The site on DinB, a damage-inducible protein from Acidobacteriota, posed a problem of mixed chemistry. Its helices displayed a modest nonpolar patch among acidic and basic side chains, so a binder had to cover the patch while accommodating charges that are costly to remove from water. The structures, like the effect of each substitution, were computed predictions rather than measurements.

Target sequence: MTAQEARTHIRYSGWASSKVLEAALALPPEDRAKPMSVSHESIAKTLAHIYFADGIWYSRIADPNYPVPSHDELPSLDFVVEEWPRLQAKWEAWADTITDADLARQVPFKSRFVGNAGLPAWQIVMHVVNHGTLHRGQIVGMLRQLGVQPPATDLVFYYWEQSKAAAS

Starting minibinder, 68 residues: SRRDEELQRDARTTIRYLEIRGRSNPEVYEVMFKRFSGVSDPELREEALRVLRERLAAAEEALRRLLR

Co-folded model of the target and the binder:
Amino acid sequence: MTAQEARTHIRYSGWASSKVLEAALALPPEDRAKPMSVSHESIAKTLAHIYFADGIWYSRIADPNYPVPSHDELPSLDFVVEEWPRLQAKWEAWADTITDADLARQVPFKSRFVGNAGLPAWQIVMHVVNHGTLHRGQIVGMLRQLGVQPPATDLVFYYWEQSKAAAS
Amino acid sequence: SRRDEELQRDARTTIRYLEIRGRSNPEVYEVMFKRFSGVSDPELREEALRVLRERLAAAEEALRRLLR
């Protein structure tokens, strides 16, 4: 993965997450809180989980002082709506500063699952984007079950938009 | 009422979100526009509708550029 590819996919993740977050804001509160048979129960809680995971990984790769919400008290959607765009801006700013060599470097961190761990920075980037895609797919499914037309979040649509913008 | 308070909270949250983010989703903004027209606080209602109108106009401009 090159630094430019990392920038592209980090920006894709923000683009796709903003679409599902905005779709949730358009729902009545009872619909976005409605329990459904998915990993994190509801649209609102699934969004909070993606934000929480993005924050943890940002703290590991970019800024250990970044405040991470408690795992025991998932943030409200109101908190997520305000803070997620700020976190995404921090991810994009970090991506704009990195080099190919930075992406190859091991990033140490402590994991609840494996203890002291390390991953190359490019694997952290791929995981954050892929983890978001997994749960955004769950949100798209929940939107369809509610009878709502979900946003288009496939990666290829983002690539086509970027390709058209570059062909000025 | 509780419905009024929830609607006003959603309007404040949406305004704050849109001020932070520049991306557009015009279909969703039209749904929000209809909802927030019912906000009882006139200053909050006018602010929410103004911000949504600006995002709809920006989305229309971006779409025209894409279709060239």
């Amino acid at each position: 993965m090159t630094a430019q590819e990392a920038r592209t996919h980090i920006r894709y993740s923000g683009w796709a997450s903003s679409k599902v977050l905005e779709a949730a804001l358009a729902l009545p509160p009872e619909d976005r809180a409605k329990p459904m048979s998915v990993s994190h129960e509801s649209i609102a809680k699934t969004l909070a989980h993606i934000y929480f995971a993005d924050g943890i990984w940002y703290s590991r790769i970019a800024d250990p002082n970044y405040p991470v919400p408690s795992h025991d008290e998932l943030p409200s959607l109101d908190f997520v709506v305000e803070e997620w765009p700020r976190l995404q801006a921090k991810w994009e700013a970090w991506a704009d500063t990195i080099t190919d060599a930075d992406l190859a470097r091991q990033v140490p961190f402590k994991s609840r699952f494996v203890g002291n761990a390390g991953l190359p920075a490019w694997q952290i980037v791929m995981h954050v984007v892929n983890h978001g895609t997994l749960h955004r797919g769950q949100i798209v499914g929940m939107l369809r079950q509610l009878g709502v037309q979900p946003p288009a979040t496939d990666l290829v649509f983002y690539y086509w938009e970027q390709s058209k913008a570059a062909a000025s | 009422s509780r419905r009024d308070e929830e609607l006003q909270r959603d309007a404040r949250t949406t305004i704050r979100y849109l001020e932070i983010r520049g991306r557009s989703n015009p279909e969703v903004y039209e749904v929000m526009f209809k909802r927030f027209s019912g906000v009882s606080d006139p200053e909050l209602r006018e602010e929410a509708l103004r911000v949504l109108r600006e995002r709809l106009a920006a989305a229309e401009e971006a779409l025209r550029r894409l279709l060239r």

In the starting model, the binder's first helix laid Y17 against target L21, E22, L25, V81 and P85, with salt bridges nearby. A loop led into the second helix, which covered target E22, A23, L25 and A26, while the third helix reached target K164.

## Step 1: M32F

With M32F in the binder's second helix, the modelled interface deteriorated. Methionine had rested on target E22, L25 and A26, whereas the variant could not be placed reliably. A rigid ring may have fitted this surface less readily than a flexible chain.

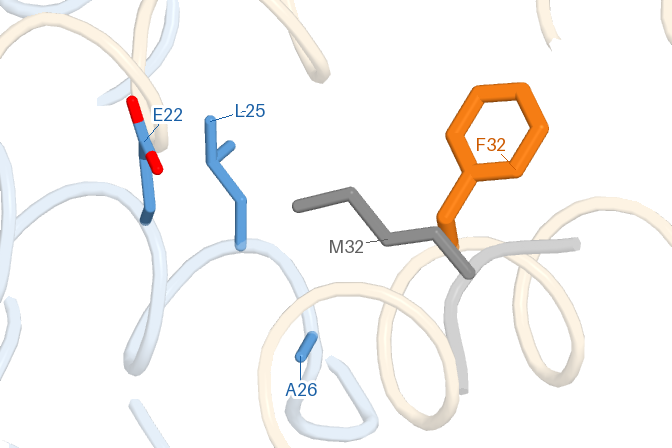
M32F beside target E22, L25 and A26, with the old side chain gray, the new one orange and target residues blue. Only one of the repeated predictions is pictured each time, with dashes for its possible hydrogen bonds; the description keeps to bonds found in a majority of the models.

## Step 2: R23V

R23V, in the loop after the first helix, improved the modelled interface and was carried forward. Arginine had only grazed target G14, W15, S18 and E22. Valine settled against E22, and the backbone of binder S24 gained a hydrogen bond to that glutamate, although binder Y17 lost its own. A compact side chain perhaps seated the loop better than a long, mobile one.

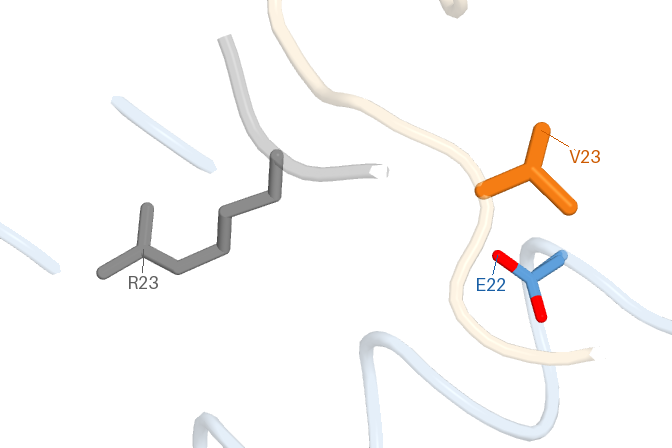
R23V beside target E22.

## Step 3: R35T

The second-helix substitution R35T was strongly disfavored by the calculation. Arginine had lain against target A26 and hydrogen-bonded to the backbone of L25 and L27, despite the nearby positive charge of target R32. The variant had no dependable binding geometry, probably because threonine was too short to reach those backbone carbonyls.

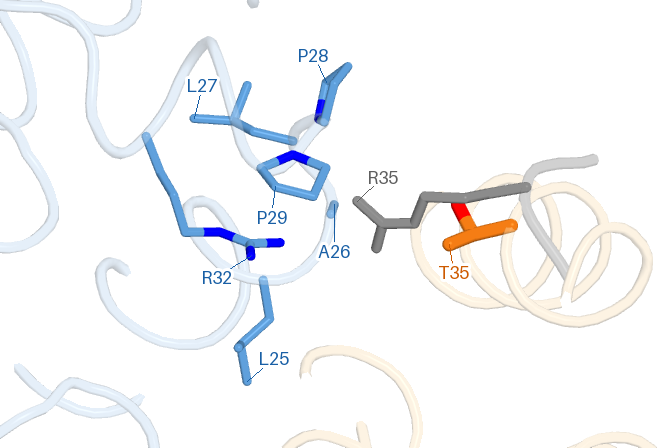
R35T with target L25, A26, L27 and R32.

## Step 4: V23P

Introducing V23P into the loop made the modelled interface deteriorate sharply. Valine had leaned on target E22, but with proline the binder's position became uncertain. Both side chains are small and nonpolar, so proline's restricted backbone and missing amide hydrogen were the likelier causes.

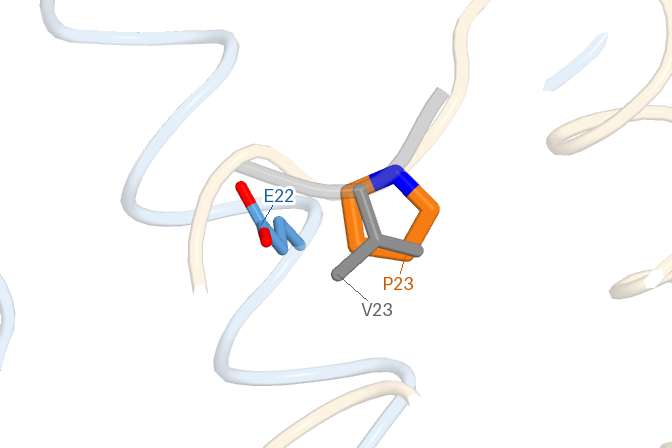
V23P beside target E22.

## Step 5: N25P and V28T

N25P in the loop and V28T in the second helix were together heavily disfavored. The asparagine's backbone had hydrogen-bonded to target E22, and the valine had touched target E22 and A26. No convincing complex emerged. Either the lost backbone donor or the added polarity could have been responsible.

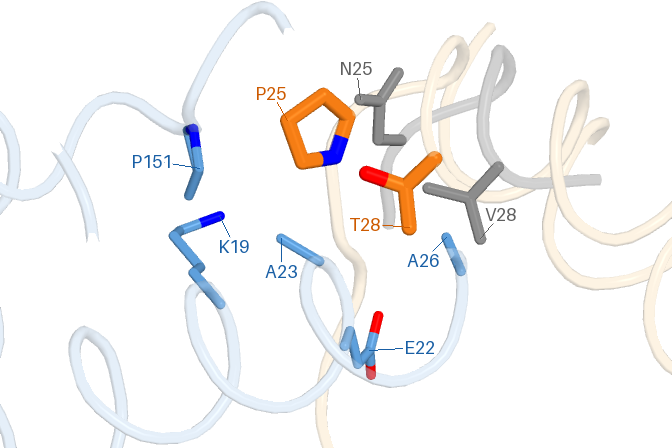
N25P and V28T with target K19, E22, A23 and A26.

## Step 6: I20R and S24A

Pairing I20R in the first helix with S24A in the loop caused a large deterioration in the modelled interface. Isoleucine had rested on target P85, while serine had hydrogen-bonded to target E22 through both backbone and side chain. The pair removed a branched nonpolar group and a hydroxyl at once, and without a reliable placement their effects could not be separated.

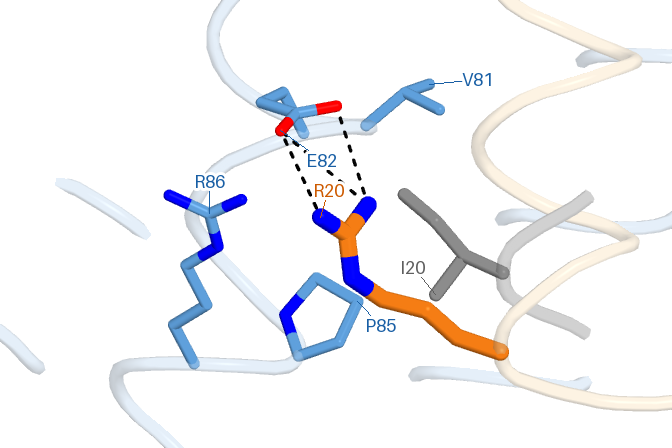
I20R with target V81, E82, P85 and R86.

## Step 7: L7Q and T14Y

The first-helix substitutions L7Q and T14Y were strongly disfavored, leaving the binding arrangement unresolved. Binder L7 had only brushed target P29, and binder T14 had scarcely reached target L25. Such marginal contacts did not explain the size of the loss.

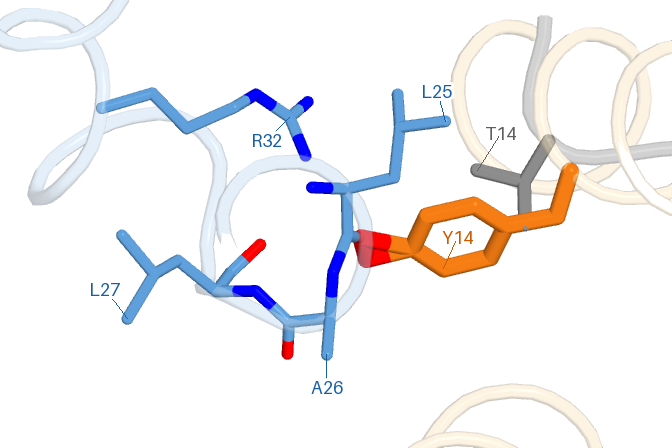
T14Y with target L25, A26, L27 and R32.

## Step 8: T13L and S24A

With T13L in the first helix and S24A in the loop, the modelled interface improved, and both joined R23V in the best design so far. Leucine gave up threonine's hydrogen bond to target D78 and its contact with L77, but stayed against D78 and V81 and reached L25. Alanine lost serine's hydrogen bonds to target E22, while binder Y17 regained one. Fuller coverage of the nonpolar patch was a plausible explanation, although this step isolated neither substitution.

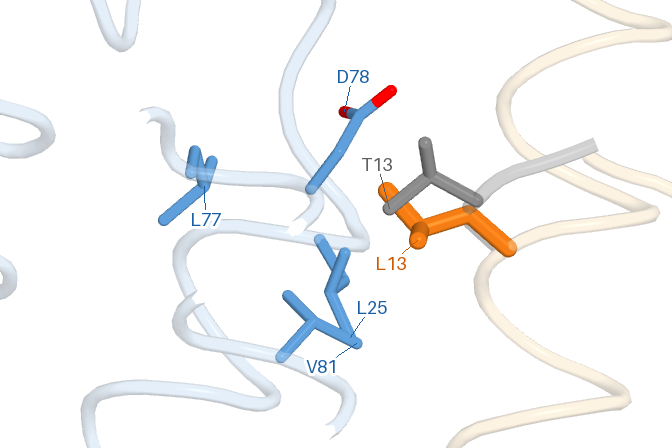
T13L with target L25, L77, D78 and V81.

## Step 9: D10N and R68M

D10N in the first helix, combined with R68M at the C terminus, made the modelled interface deteriorate badly, with no trustworthy placement. Aspartate had formed a salt bridge with target R32, whereas the terminal arginine had hardly met target S168. Neutralizing the aspartate was the more obvious suspect, but it was never tested alone.

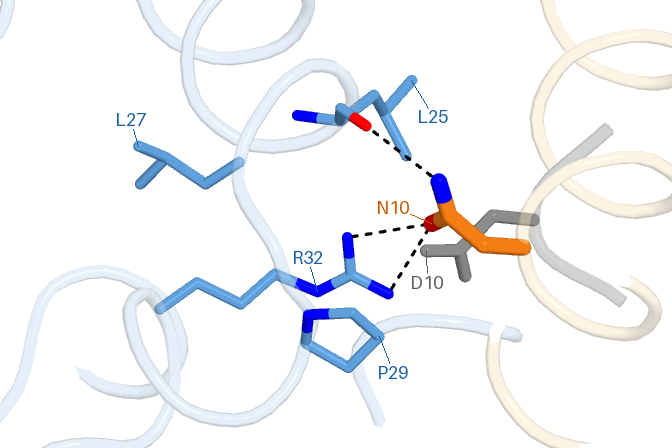
D10N with target L25, L27, P29 and R32.

## Step 10: I20R

I20R, now made on the first helix carrying L13, was favored by the calculation and retained. Isoleucine had lain against target E82, P85 and R86. Arginine formed a salt bridge with E82 and hydrogen bonds to the backbone of V81 and E82, which may have offset its proximity to positively charged R86. Binder Y17 also switched its hydrogen bond from target E22 to S18.

This sequence differed from the step 6 variant only by T13L. Leucine at binder position 13 therefore determined whether the calculation tolerated I20R with S24A, showing how much a substitution can depend on its background.

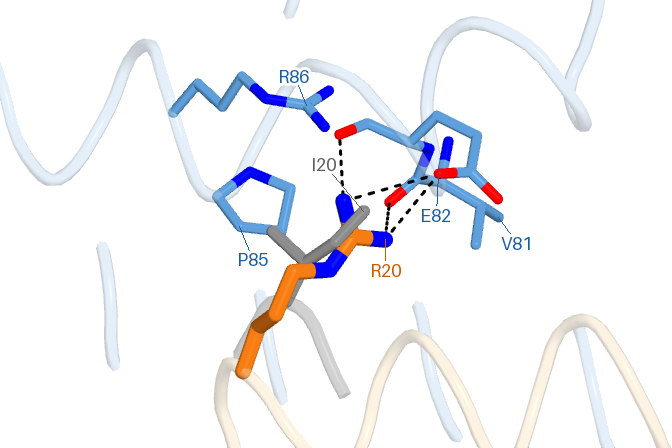
I20R beside target V81, E82, P85 and R86.

## Step 11: V28T and R68Q

V28T in the second helix and R68Q at the C terminus were disfavored as a pair. Threonine kept valine's contact with target E22 but lost A23, and the binder loop lost its hydrogen bonds to target K19. Glutamine found no consistent partner where arginine had skimmed target K164. The more substantial changes thus lay around binder position 28.

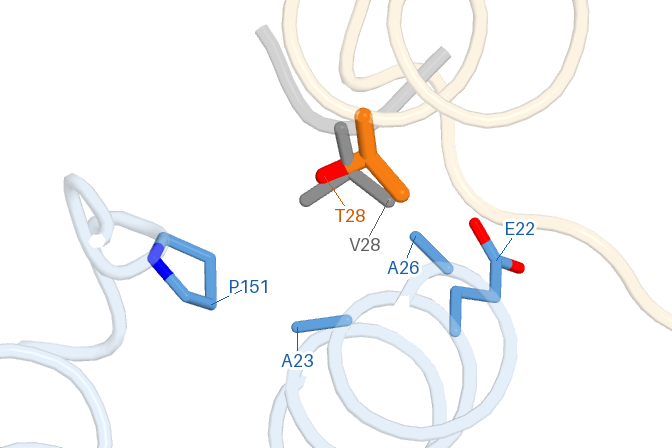
V28T with target E22, A23, A26 and P151.

## Step 12: V28T

On its own, V28T produced a steep deterioration in the modelled interface. Contact with target A23 disappeared again, as did the hydrogen bonds from binder A24 and N25 to target K19. Threonine resembles valine in shape but replaces a methyl with a hydroxyl, suggesting that nonpolar contact here helped position the loop. The contacts did not explain the milder loss when R68Q was present.

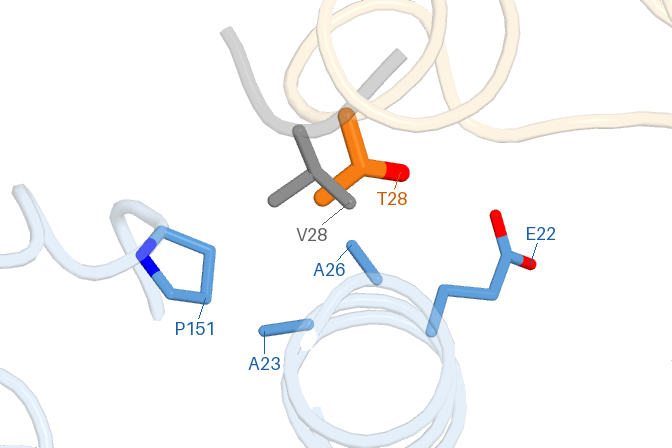
V28T beside target E22, A23, A26 and P151.

## Step 13: N25P

The loop substitution N25P, tested alone, was heavily disfavored by the calculation. Asparagine by now lay against target K19 and hydrogen-bonded to both its backbone and target E22. Proline cannot donate hydrogen bonds and constrains the chain, either of which might explain why the variant found no well-defined position.

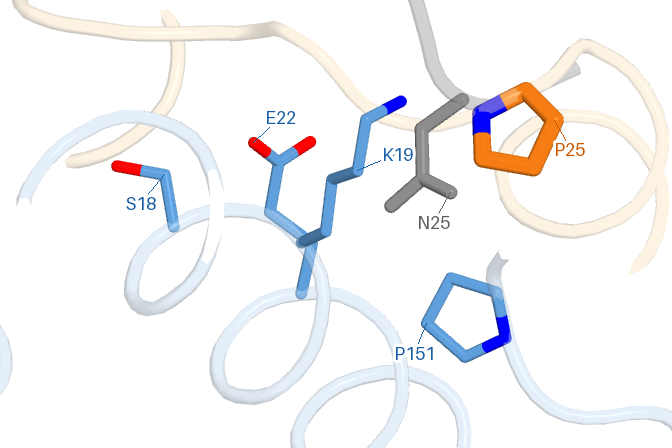
N25P with target S18, K19, E22 and P151.

## Step 14: N25P and V28T

When N25P and V28T were combined on this background, the modelled interface deteriorated severely. No reliable arrangement replaced asparagine's bonds to target K19 and E22 or valine's fit against E22 and A23. Each substitution had been damaging alone, and neither compensated for the other.

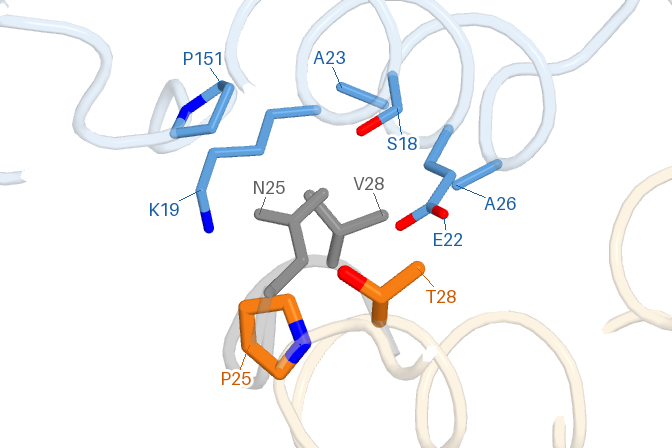
N25P and V28T with target S18, K19, E22, A23 and A26.

## Step 15: V28Y

V28Y in the second helix was strongly disfavored. Valine had fitted against target E22 and A23, while the tyrosine variant could not be positioned with confidence. Taken with the threonine result, this suggested a site suited to a side chain that was both compact and nonpolar.

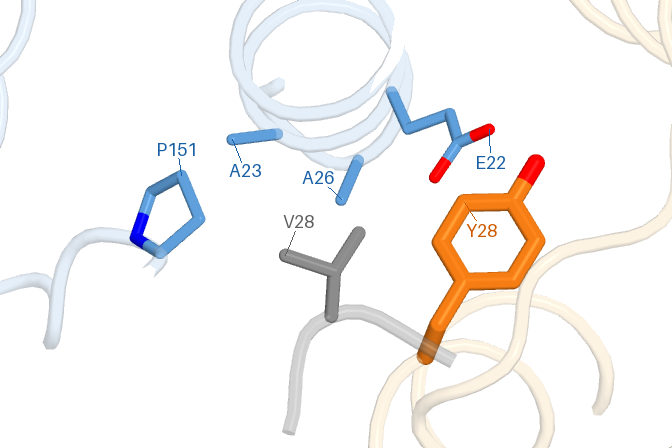
V28Y with target E22, A23, A26 and P151.

## Step 16: Y17M and L66D

Y17M in the first helix and L66D in the third brought a major deterioration, leaving the modelled complex ill defined. Tyrosine had spanned target S18, L21, E22, V81 and P85 and hydrogen-bonded to S18; leucine had rested on target W160 and K164. Methionine lacks the ring and hydroxyl, and aspartate offers charge in place of nonpolar surface, so either could have contributed.

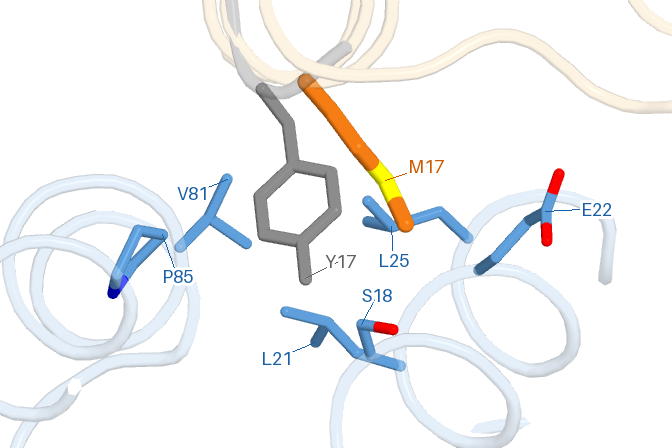
Y17M with target S18, L21, E22, L25, V81 and P85.

## Step 17: G22A and A62R

G22A in the loop and A62R in the third helix improved the modelled interface, and both entered the best design so far. Binder position 22 remained only marginally in touch with target E22. At position 62, where alanine had lacked a steady partner, arginine formed a salt bridge with target E161. That was the visible gain, though reduced loop flexibility from G22A may also have helped.

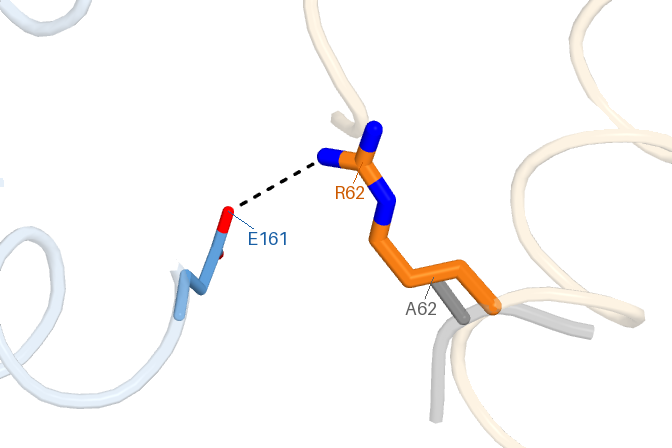
A62R beside target E161.

## Step 18: N25P and V28T

Applied to the updated design, N25P and V28T were again strongly disfavored. Asparagine had still bonded to target K19 and E22, and valine had still covered E22 and A23. The variant gave no credible complex, so the latest substitutions apparently had not relieved the dependence on this junction of loop and helix.

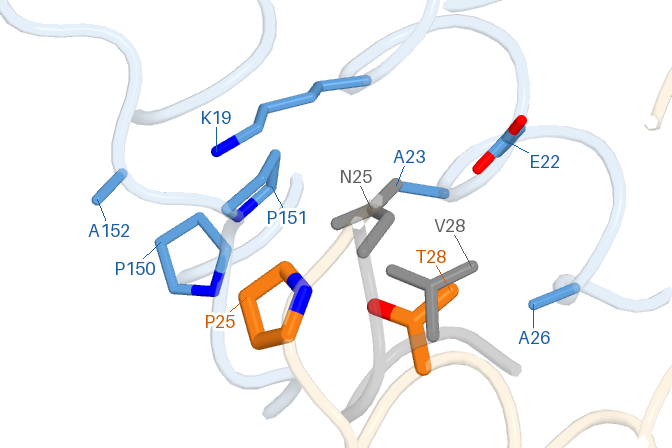
N25P and V28T with target K19, E22, A23, A26 and P151.

## The resulting design and the target's preferences

The best design overall carried T13L, I20R, G22A, R23V, S24A and A62R. Its interface was confidently predicted and greatly favored over the starting one.

Final sequence: SRRDEELQRDARLTIRYLERRAVANPEVYEVMFKRFSGVSDPELREEALRVLRERLAAAEERLRRLLR

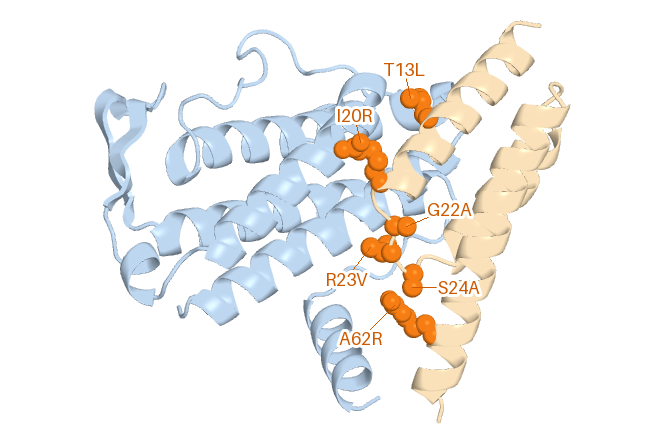
The whole final complex, with the target pale blue, the binder pale orange and side chains that differ from the start shown as orange spheres.

The predictions favored nonpolar coverage of target L21, A23, L25, A26, V81 and P85. On the binder, this came from leucine at 13, tyrosine at 17, compact valines at 28 and 31, and flexible methionine at 32. In the loop, the preferred residues were valine at 23, which finally lay against target W15, S18 and K19, and a hydrogen-bonding asparagine at 25. Target E22 received both packing and polar partners, the latter being binder N25 and Y29.

Around this center, the favored design matched charges: binder R3 with target E30, R9 with D78, D10 with R32, R16 with E82, R21 with E92, and R62 with E161. None of these pairs was tested in isolation. Binder R35 supplied a long donor reaching the target backbone at L25 and L27. Binder R20 was favored when introduced, but its salt bridge was absent from the final model, leaving its role uncertain.

The predictions argued against proline at binder positions 23 and 25, threonine or tyrosine at 28, phenylalanine at 32 and threonine at 35. Overall, they favored closely fitting nonpolar side chains over the patch, hydrogen-bond donors for the target's exposed backbone and E22, and complementary charges around the rim.